# Redesigning a minibinder against a bacterial Mut7-C RNAse domain-containing protein

The target, a bacterial Mut7-C RNAse domain-containing protein: MGARFAVDCNLGKLAKWLRILGYDTLYERGNADRSFLRKAAEEGRIALTRKRDLARLSPPGRLVVVKADHVVGQIGEVLETLALAPDPARRMTRCLRCNELMEEVARERVEGLVPAYIYERYPRFQRCPCCNGIFWPGTHRRHIEEALRKRSPDRRP

The starting binder: NEEIIEFLFSFMEELFSEAEKSNDPEGKILFEKYKKAKAEIENKEEMEELMADFLLEFYELYEQ

This is the structural model for those sequences.
């Protein structure tokens, strides 16, 4: 079971990166307020905001006030604060634009839709059923999965 | 966390390297934009942010 997020308008890049890491993440366009917090709690989502004042509204659910200025630091802050370990198997399975789970697509159907050097380098592609965007996992994903396997052979929490 | 951050940087570096080899005109324009910015950065955190932005912009380039 993975964490689910609601992210305010000041954390758009973080929302996309959380999706890349495999987390179900909604991005709210409006200003973060009491309604934002209520909606997040109703949907079982952890609210992420840069607005310190929201913590004073007695949030009905979980709220993290993100302090890091840069997205790489923000990712680390959220993961550390919530004690999360992203599942490597879920990386690049969720569309960064639509938040939808992607579907594997036959390689021949991708030809011409991505640059030739990408098509020739990567064996598998995924497609978002909502926006039809094409995504592909990098070779580094496989390397990390192997390192984690050696460190914890049974892979159990 | 360290492995996640390492994944992000390795993936971004791979895409940056592959974009350099591209014959795609739109990809080359994006690559040259980030190549110029990268040359002026010596702070590790700023470099990390630049590469994170590159990856997002690169994927958005091919969304149709």

Every structure and binding effect here is computed, and none is measured.

## Mutant 1

N1S + L56Y + E60K is predicted to be very harmful, leaving no reliable binding pose. In the starting binder, our working design, Leu56 lies against target Lys13, Lys16 and Trp17, while Glu60 forms a salt bridge with Lys16. Tyrosine may crowd this patch, and lysine puts like charges together. Binder Asn1 only grazes the target.

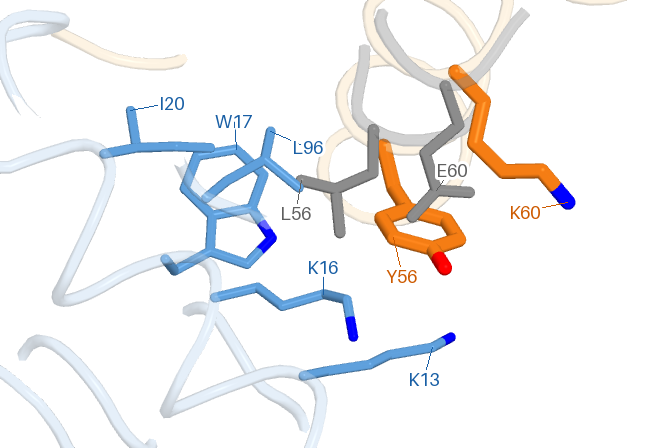
L56Y and E60K near target Lys13, Lys16 and Trp17, with old side chains gray, new ones orange and target residues blue. Dashes in these pictures mark polar contacts in a single prediction; the text counts only contacts that most of the models share.

## Mutant 2

E3Q + I4Y + L56S is far inferior by the score, and its placement is uncertain. Binder Glu3 has no consistent partner, so suspicion falls on replacing Ile4, which touches target Leu21, and on trading Leu56 for a small polar residue.

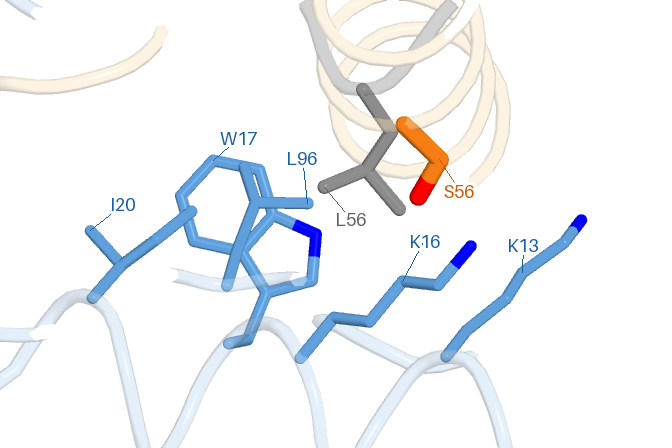
L56S, overlaid on the earlier pose, near target Lys13, Lys16 and Trp17.

## Mutant 3

For L8Y + D53W + Q64T, the predicted effect is strongly negative, with no dependable pose. The binder loses Asp53's salt bridge to target Lys13 and puts a bulkier ring where Leu8 meets target Trp17. Either could be responsible; binder Gln64 is only marginally involved.

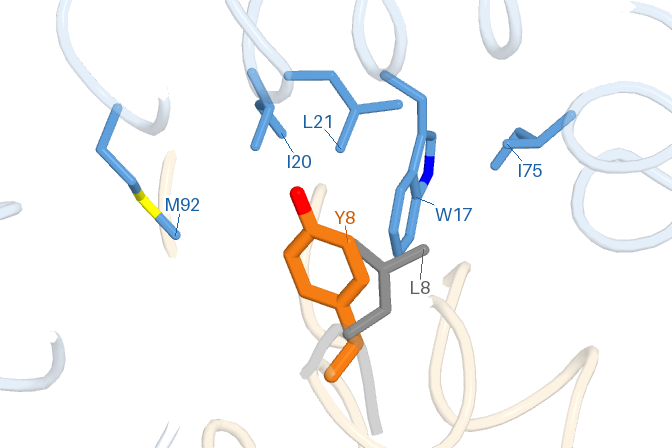
L8Y near target Trp17, Ile20 and Leu21.

## Mutant 4

Y62A is predicted to be neutral. Binder Tyr62 rests against target Pro115, whereas alanine touches target Trp136. The ring appears dispensable in this design.

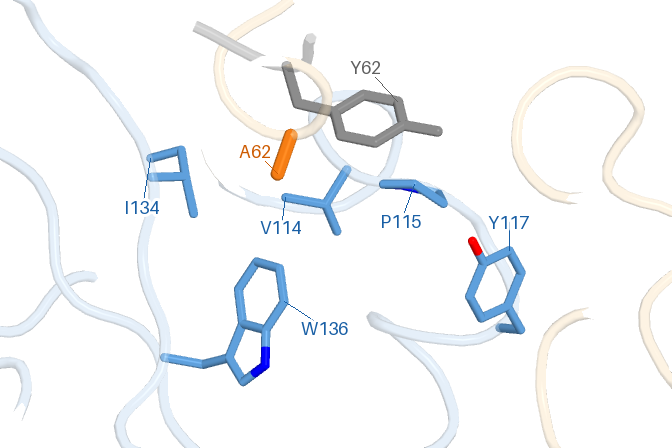
Y62A near target Pro115 and Trp136.

## Mutant 5

E6N + E14Q + L56H is predicted to be highly deleterious, and no clear pose emerges. Binder Glu6 has no regular contact, but Glu14 hydrogen-bonds to target Tyr122 and Thr139. Histidine also makes binder position 56 more polar beside target Trp17.

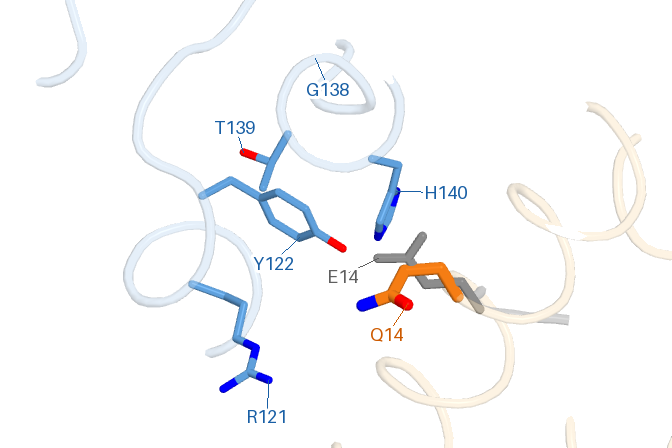
E14Q near target Tyr122 and Thr139.

## Mutant 6

F11L is predicted to be harmless. Binder Phe11 contacts target Met92, while leucine contacts His140. Binder Ile4, Phe7 and Leu8 pick up target Leu79, Ile20 and Val72, respectively, which may compensate for the lost ring.

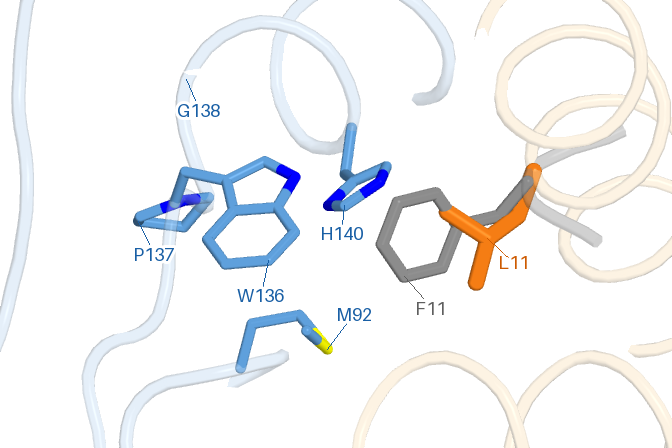
F11L near target Met92 and His140.

## Mutant 7

With E6Q + Y59H + E63Y, the score is about level. Binder position 59 exchanges target Met92, Leu96 and Phe135 for Trp136. Position 63 gives up its salt bridge to target Arg97 and lies against Cys95, Leu96, Arg97 and Phe135. Gains and losses may cancel, while binder position 6 remains unengaged.

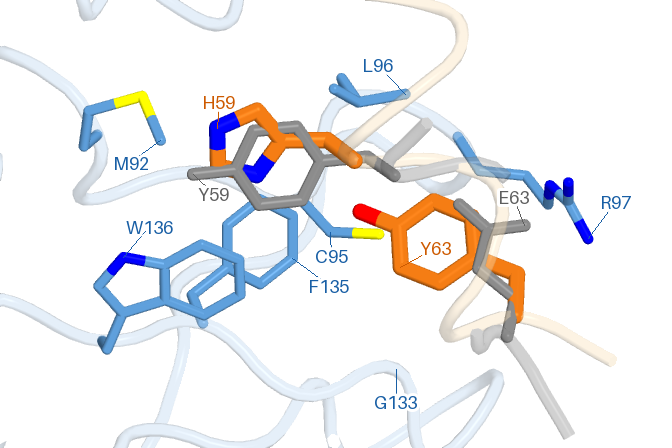
E63Y and Y59H near target Leu96, Arg97, Phe135 and Trp136.

## Mutant 8

E48K + E49H + L56H is predicted to be very harmful and cannot be placed reliably. Binder Glu48 touches target Val72, and Glu49 meets His70 and hydrogen-bonds to the backbone of Val71 and Val72. Every mutant replacing binder Leu56 has lost its pose, though always with other substitutions present.

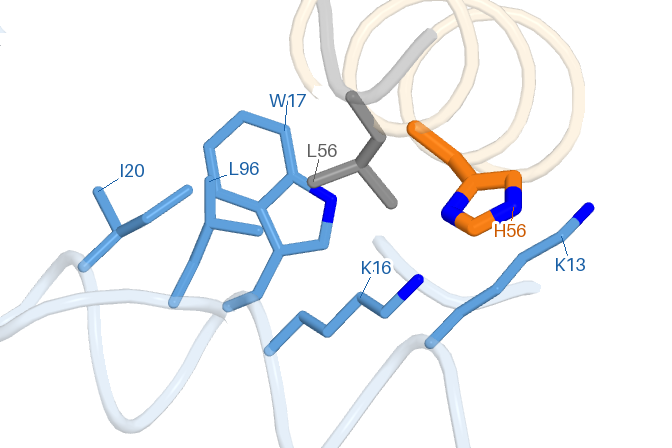
L56H, overlaid on the earlier pose, near target Lys13, Lys16 and Trp17.

## Mutant 9

I5V + E14Q + E63D is predicted to be neutral. On the binder, the shorter Val5 only brushes target Val72, Gln14 trades its hydrogen bonds for contact with target His143, and Asp63 keeps the salt bridge to target Arg97. E14Q is tolerated here, so it probably does not explain mutant 5 by itself.

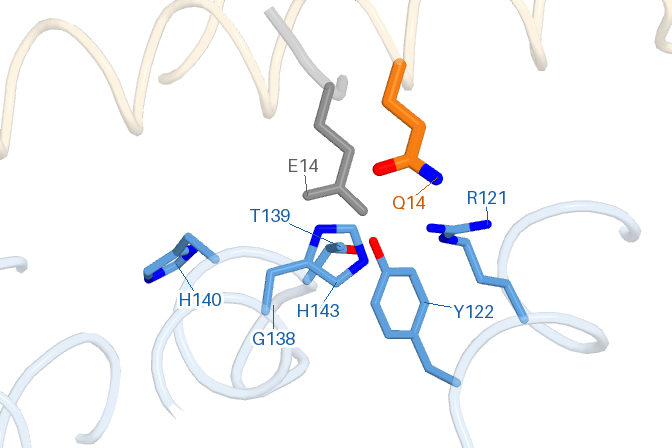
E14Q near target Tyr122, Thr139 and His143.

## Mutant 10

E63M is superior by the score and joins the working design. Methionine gives up the salt bridge to target Arg97 and settles against Leu96, Arg97 and Phe135. A long, flexible, nonpolar side chain seems to gain more from this patch than the charge pair provides.

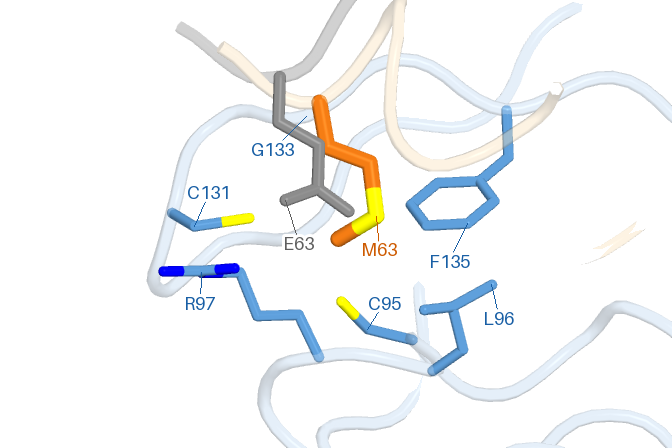
E63M near target Leu96, Arg97 and Phe135.

## Mutant 11

The predicted effect of E49I is negative. Isoleucine still touches target His70, but its side chain cannot hydrogen-bond to the backbone of target Val71, a plausible cost. Elsewhere, binder Phe11 gains target Thr139, and binder Tyr59 loses a hydrogen bond to the backbone of target Trp136.

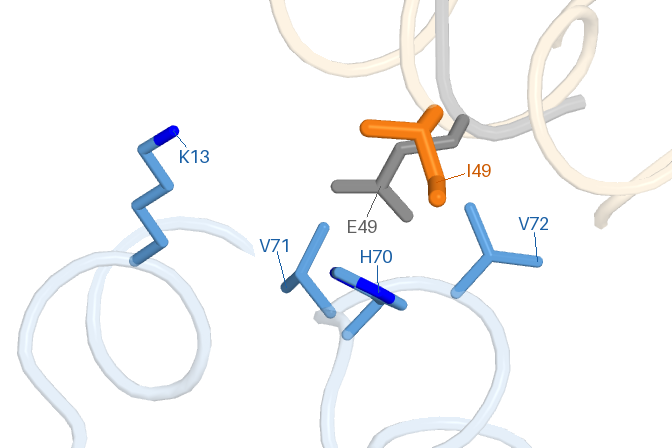
E49I near target His70 and Val71.

## Mutant 12

E18D + E49Y + E60D is inferior by the score. The binder's new aspartates retain their salt bridges to target Arg121 and Lys16, and Asp18 adds a hydrogen bond to target Tyr122. However, binder Tyr49 lacks the bond to target Val71, and Tyr59 parts from target Trp136. The resemblance to mutant 11 points tentatively to position 49.

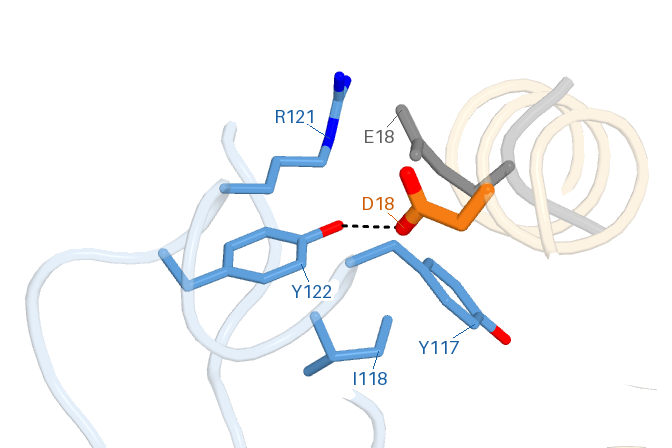
E18D near target Tyr117, Arg121 and Tyr122.

## Mutant 13

L8Y + D24R + Y59V is predicted to be severely deleterious, with the pose unresolved. Valine may be too short to replace binder Tyr59 across target Met92, Leu96, Phe135 and Trp136. But L8Y also appears in mutant 3, and D24R reverses a charge beside target Pro115, so blame is unclear.

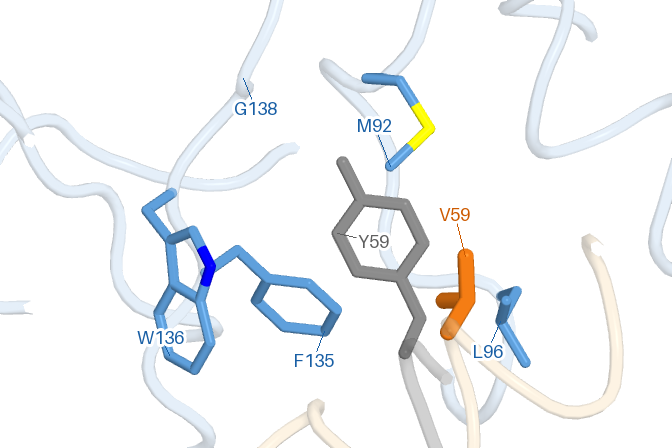
Y59V near target Met92, Leu96, Phe135 and Trp136.

## Mutant 14

Y59M is predicted to be harmless. Methionine keeps target Met92 and Leu96 and adds Ile20, while losing Phe135 and Trp136. Binder Tyr59's hydrogen bond to the Trp136 backbone therefore looks optional, at least when a long nonpolar side chain takes over.

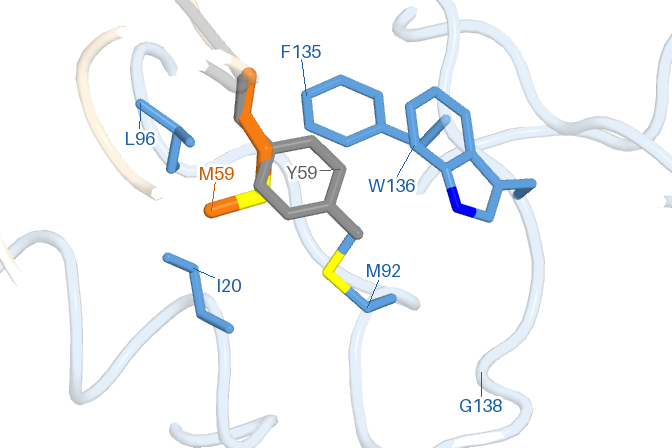
Y59M near target Ile20, Met92 and Leu96.

## Mutant 15

L8K + E18Q + E49D is predicted to be harmful. Binder Lys8 still touches target Trp17 but brings charge to a hydrophobic area, and Gln18 loses the salt bridge to target Arg121. Binder Asp49 preserves the contacts with target His70 and Val71, making the other two likelier causes.

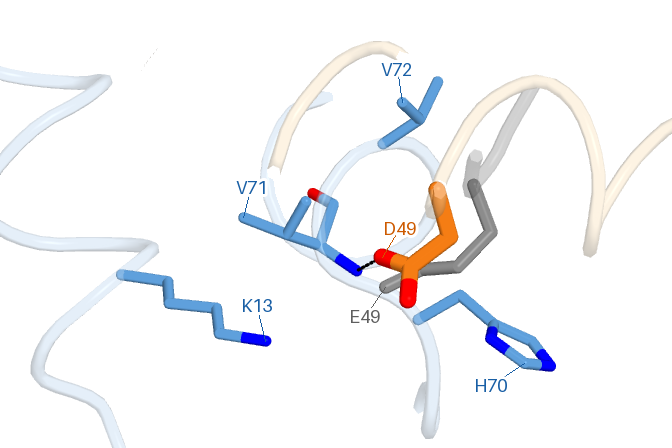
E49D near target His70 and Val71.

## Mutant 16

M63V is predicted to be deleterious. Valine touches target Arg97, Cys131 and Gly133 but misses Leu96 and Phe135. This suggests that binder position 63 needs reach to benefit from being hydrophobic.

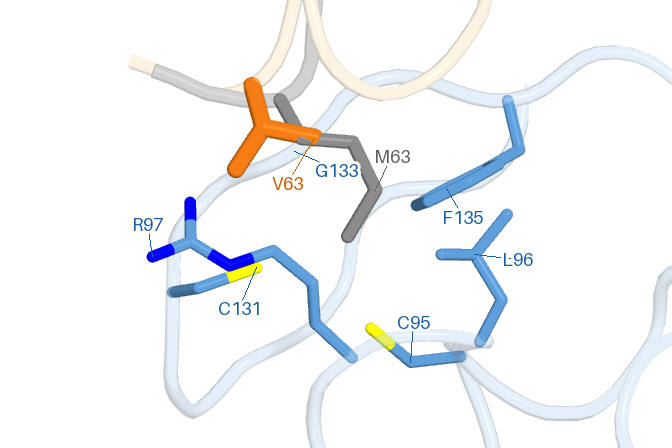
M63V near target Leu96, Arg97 and Phe135.

## Mutant 17

L8M + L55F + F58E is predicted to be highly beneficial, and all three substitutions enter the working design. Binder Met8 stays against target Trp17, while Phe55 extends its position's contacts from Trp17 to Ile20 and Met92. Binder Glu58 gives up target Trp136.

Elsewhere, binder Asp24 hydrogen-bonds to the backbone of target Ala116, and Glu26 and Tyr62 gain target Pro115 and Ile118, respectively. Binder Glu18 loses target Tyr117, and Leu56 loses target Lys16. Fuller hydrophobic packing by Phe55 is an attractive explanation, but no mutant isolates it.

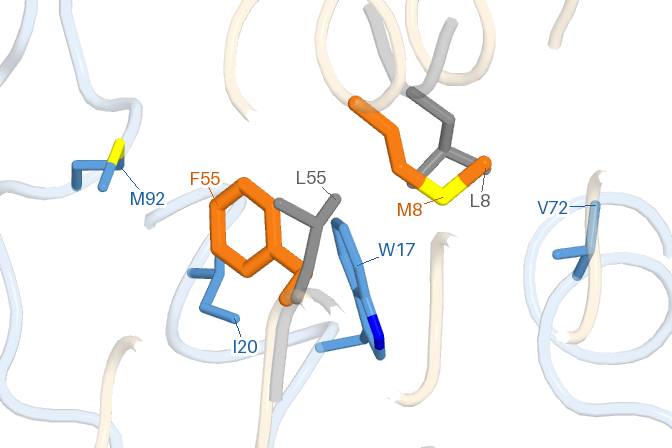
L55F and L8M near target Trp17, Ile20 and Met92.

## Mutant 18

S22Y is inferior by the score. Like serine, tyrosine contacts target Tyr117, but its bulk may displace this end of the binder. Binder Glu14, Leu15 and Asp24 lose target Tyr122, Ile118 and Ala116, respectively, although Glu49 gains a hydrogen bond to the backbone of target Gly73.

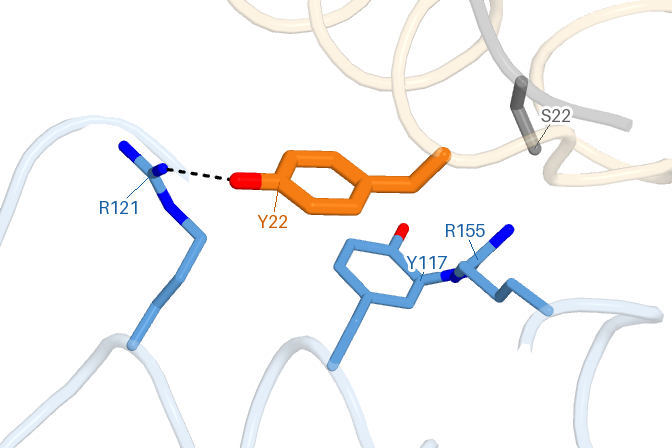
S22Y near target Tyr117 and Arg121, with the old binder overlaid on the new pose.

## Mutant 19

For F11A, the predicted effect is strongly negative. Binder Phe11 covers target Met92, Trp136 and Gly138, whereas alanine merely skims Thr139. Binder Glu14 and Asp24 also lose target Tyr122 and Ala116. Since leucine is tolerated in the starting design, position 11 probably needs hydrophobic bulk more than an aromatic ring.

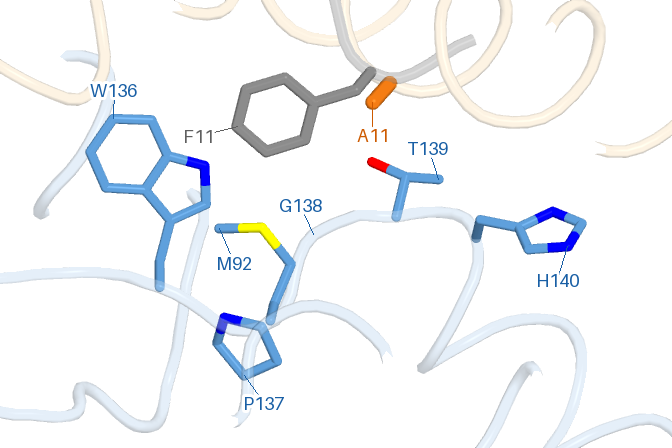
F11A near target Met92, Trp136, Gly138 and Thr139.

## What the target wants

The best design overall is mutant 17, carrying L8M + L55F + F58E + E63M. It is far superior to the start by the score, and its interface is predicted with confidence.

The final binder: NEEIIEFMFSFMEELFSEAEKSNDPEGKILFEKYKKAKAEIENKEEMEELMADFFLEEYELYMQ

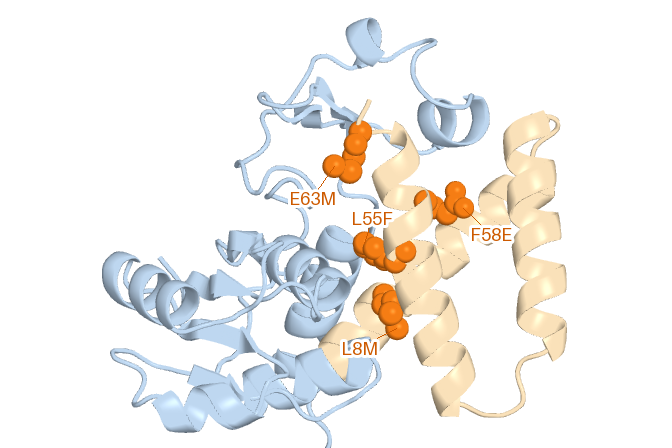
The final complex, with the target pale blue, the binder pale orange and side chains that differ from the start as orange spheres.

The predictions favor a hydrophobic center, with binder Phe7, Met8, Phe11, Phe55, Leu56 and Tyr59 covering target Trp17, Ile20, Met92, Leu96 and Trp136. Position 11 needs a sizeable nonpolar residue, and 59 accepts methionine. At 63, methionine's reach toward target Leu96 and Phe135 is preferred over glutamate or valine.

Around that center, the modelled interface pairs binder Glu14 and Glu18 with target Arg121, Asp53 with target Lys13, and Glu60 with target Lys16. These acids suit the target's positive charges, although none is tested alone and position 14 can take glutamine. Glutamate is also favored at binder position 49, beside target His70, even though its backbone hydrogen bond is absent from the final model.

Single substitutions argue against alanine at binder position 11, tyrosine at 22, isoleucine at 49 and valine at 63. Combined substitutions suggest, less firmly, keeping Leu56 and avoiding tyrosine or lysine at position 8.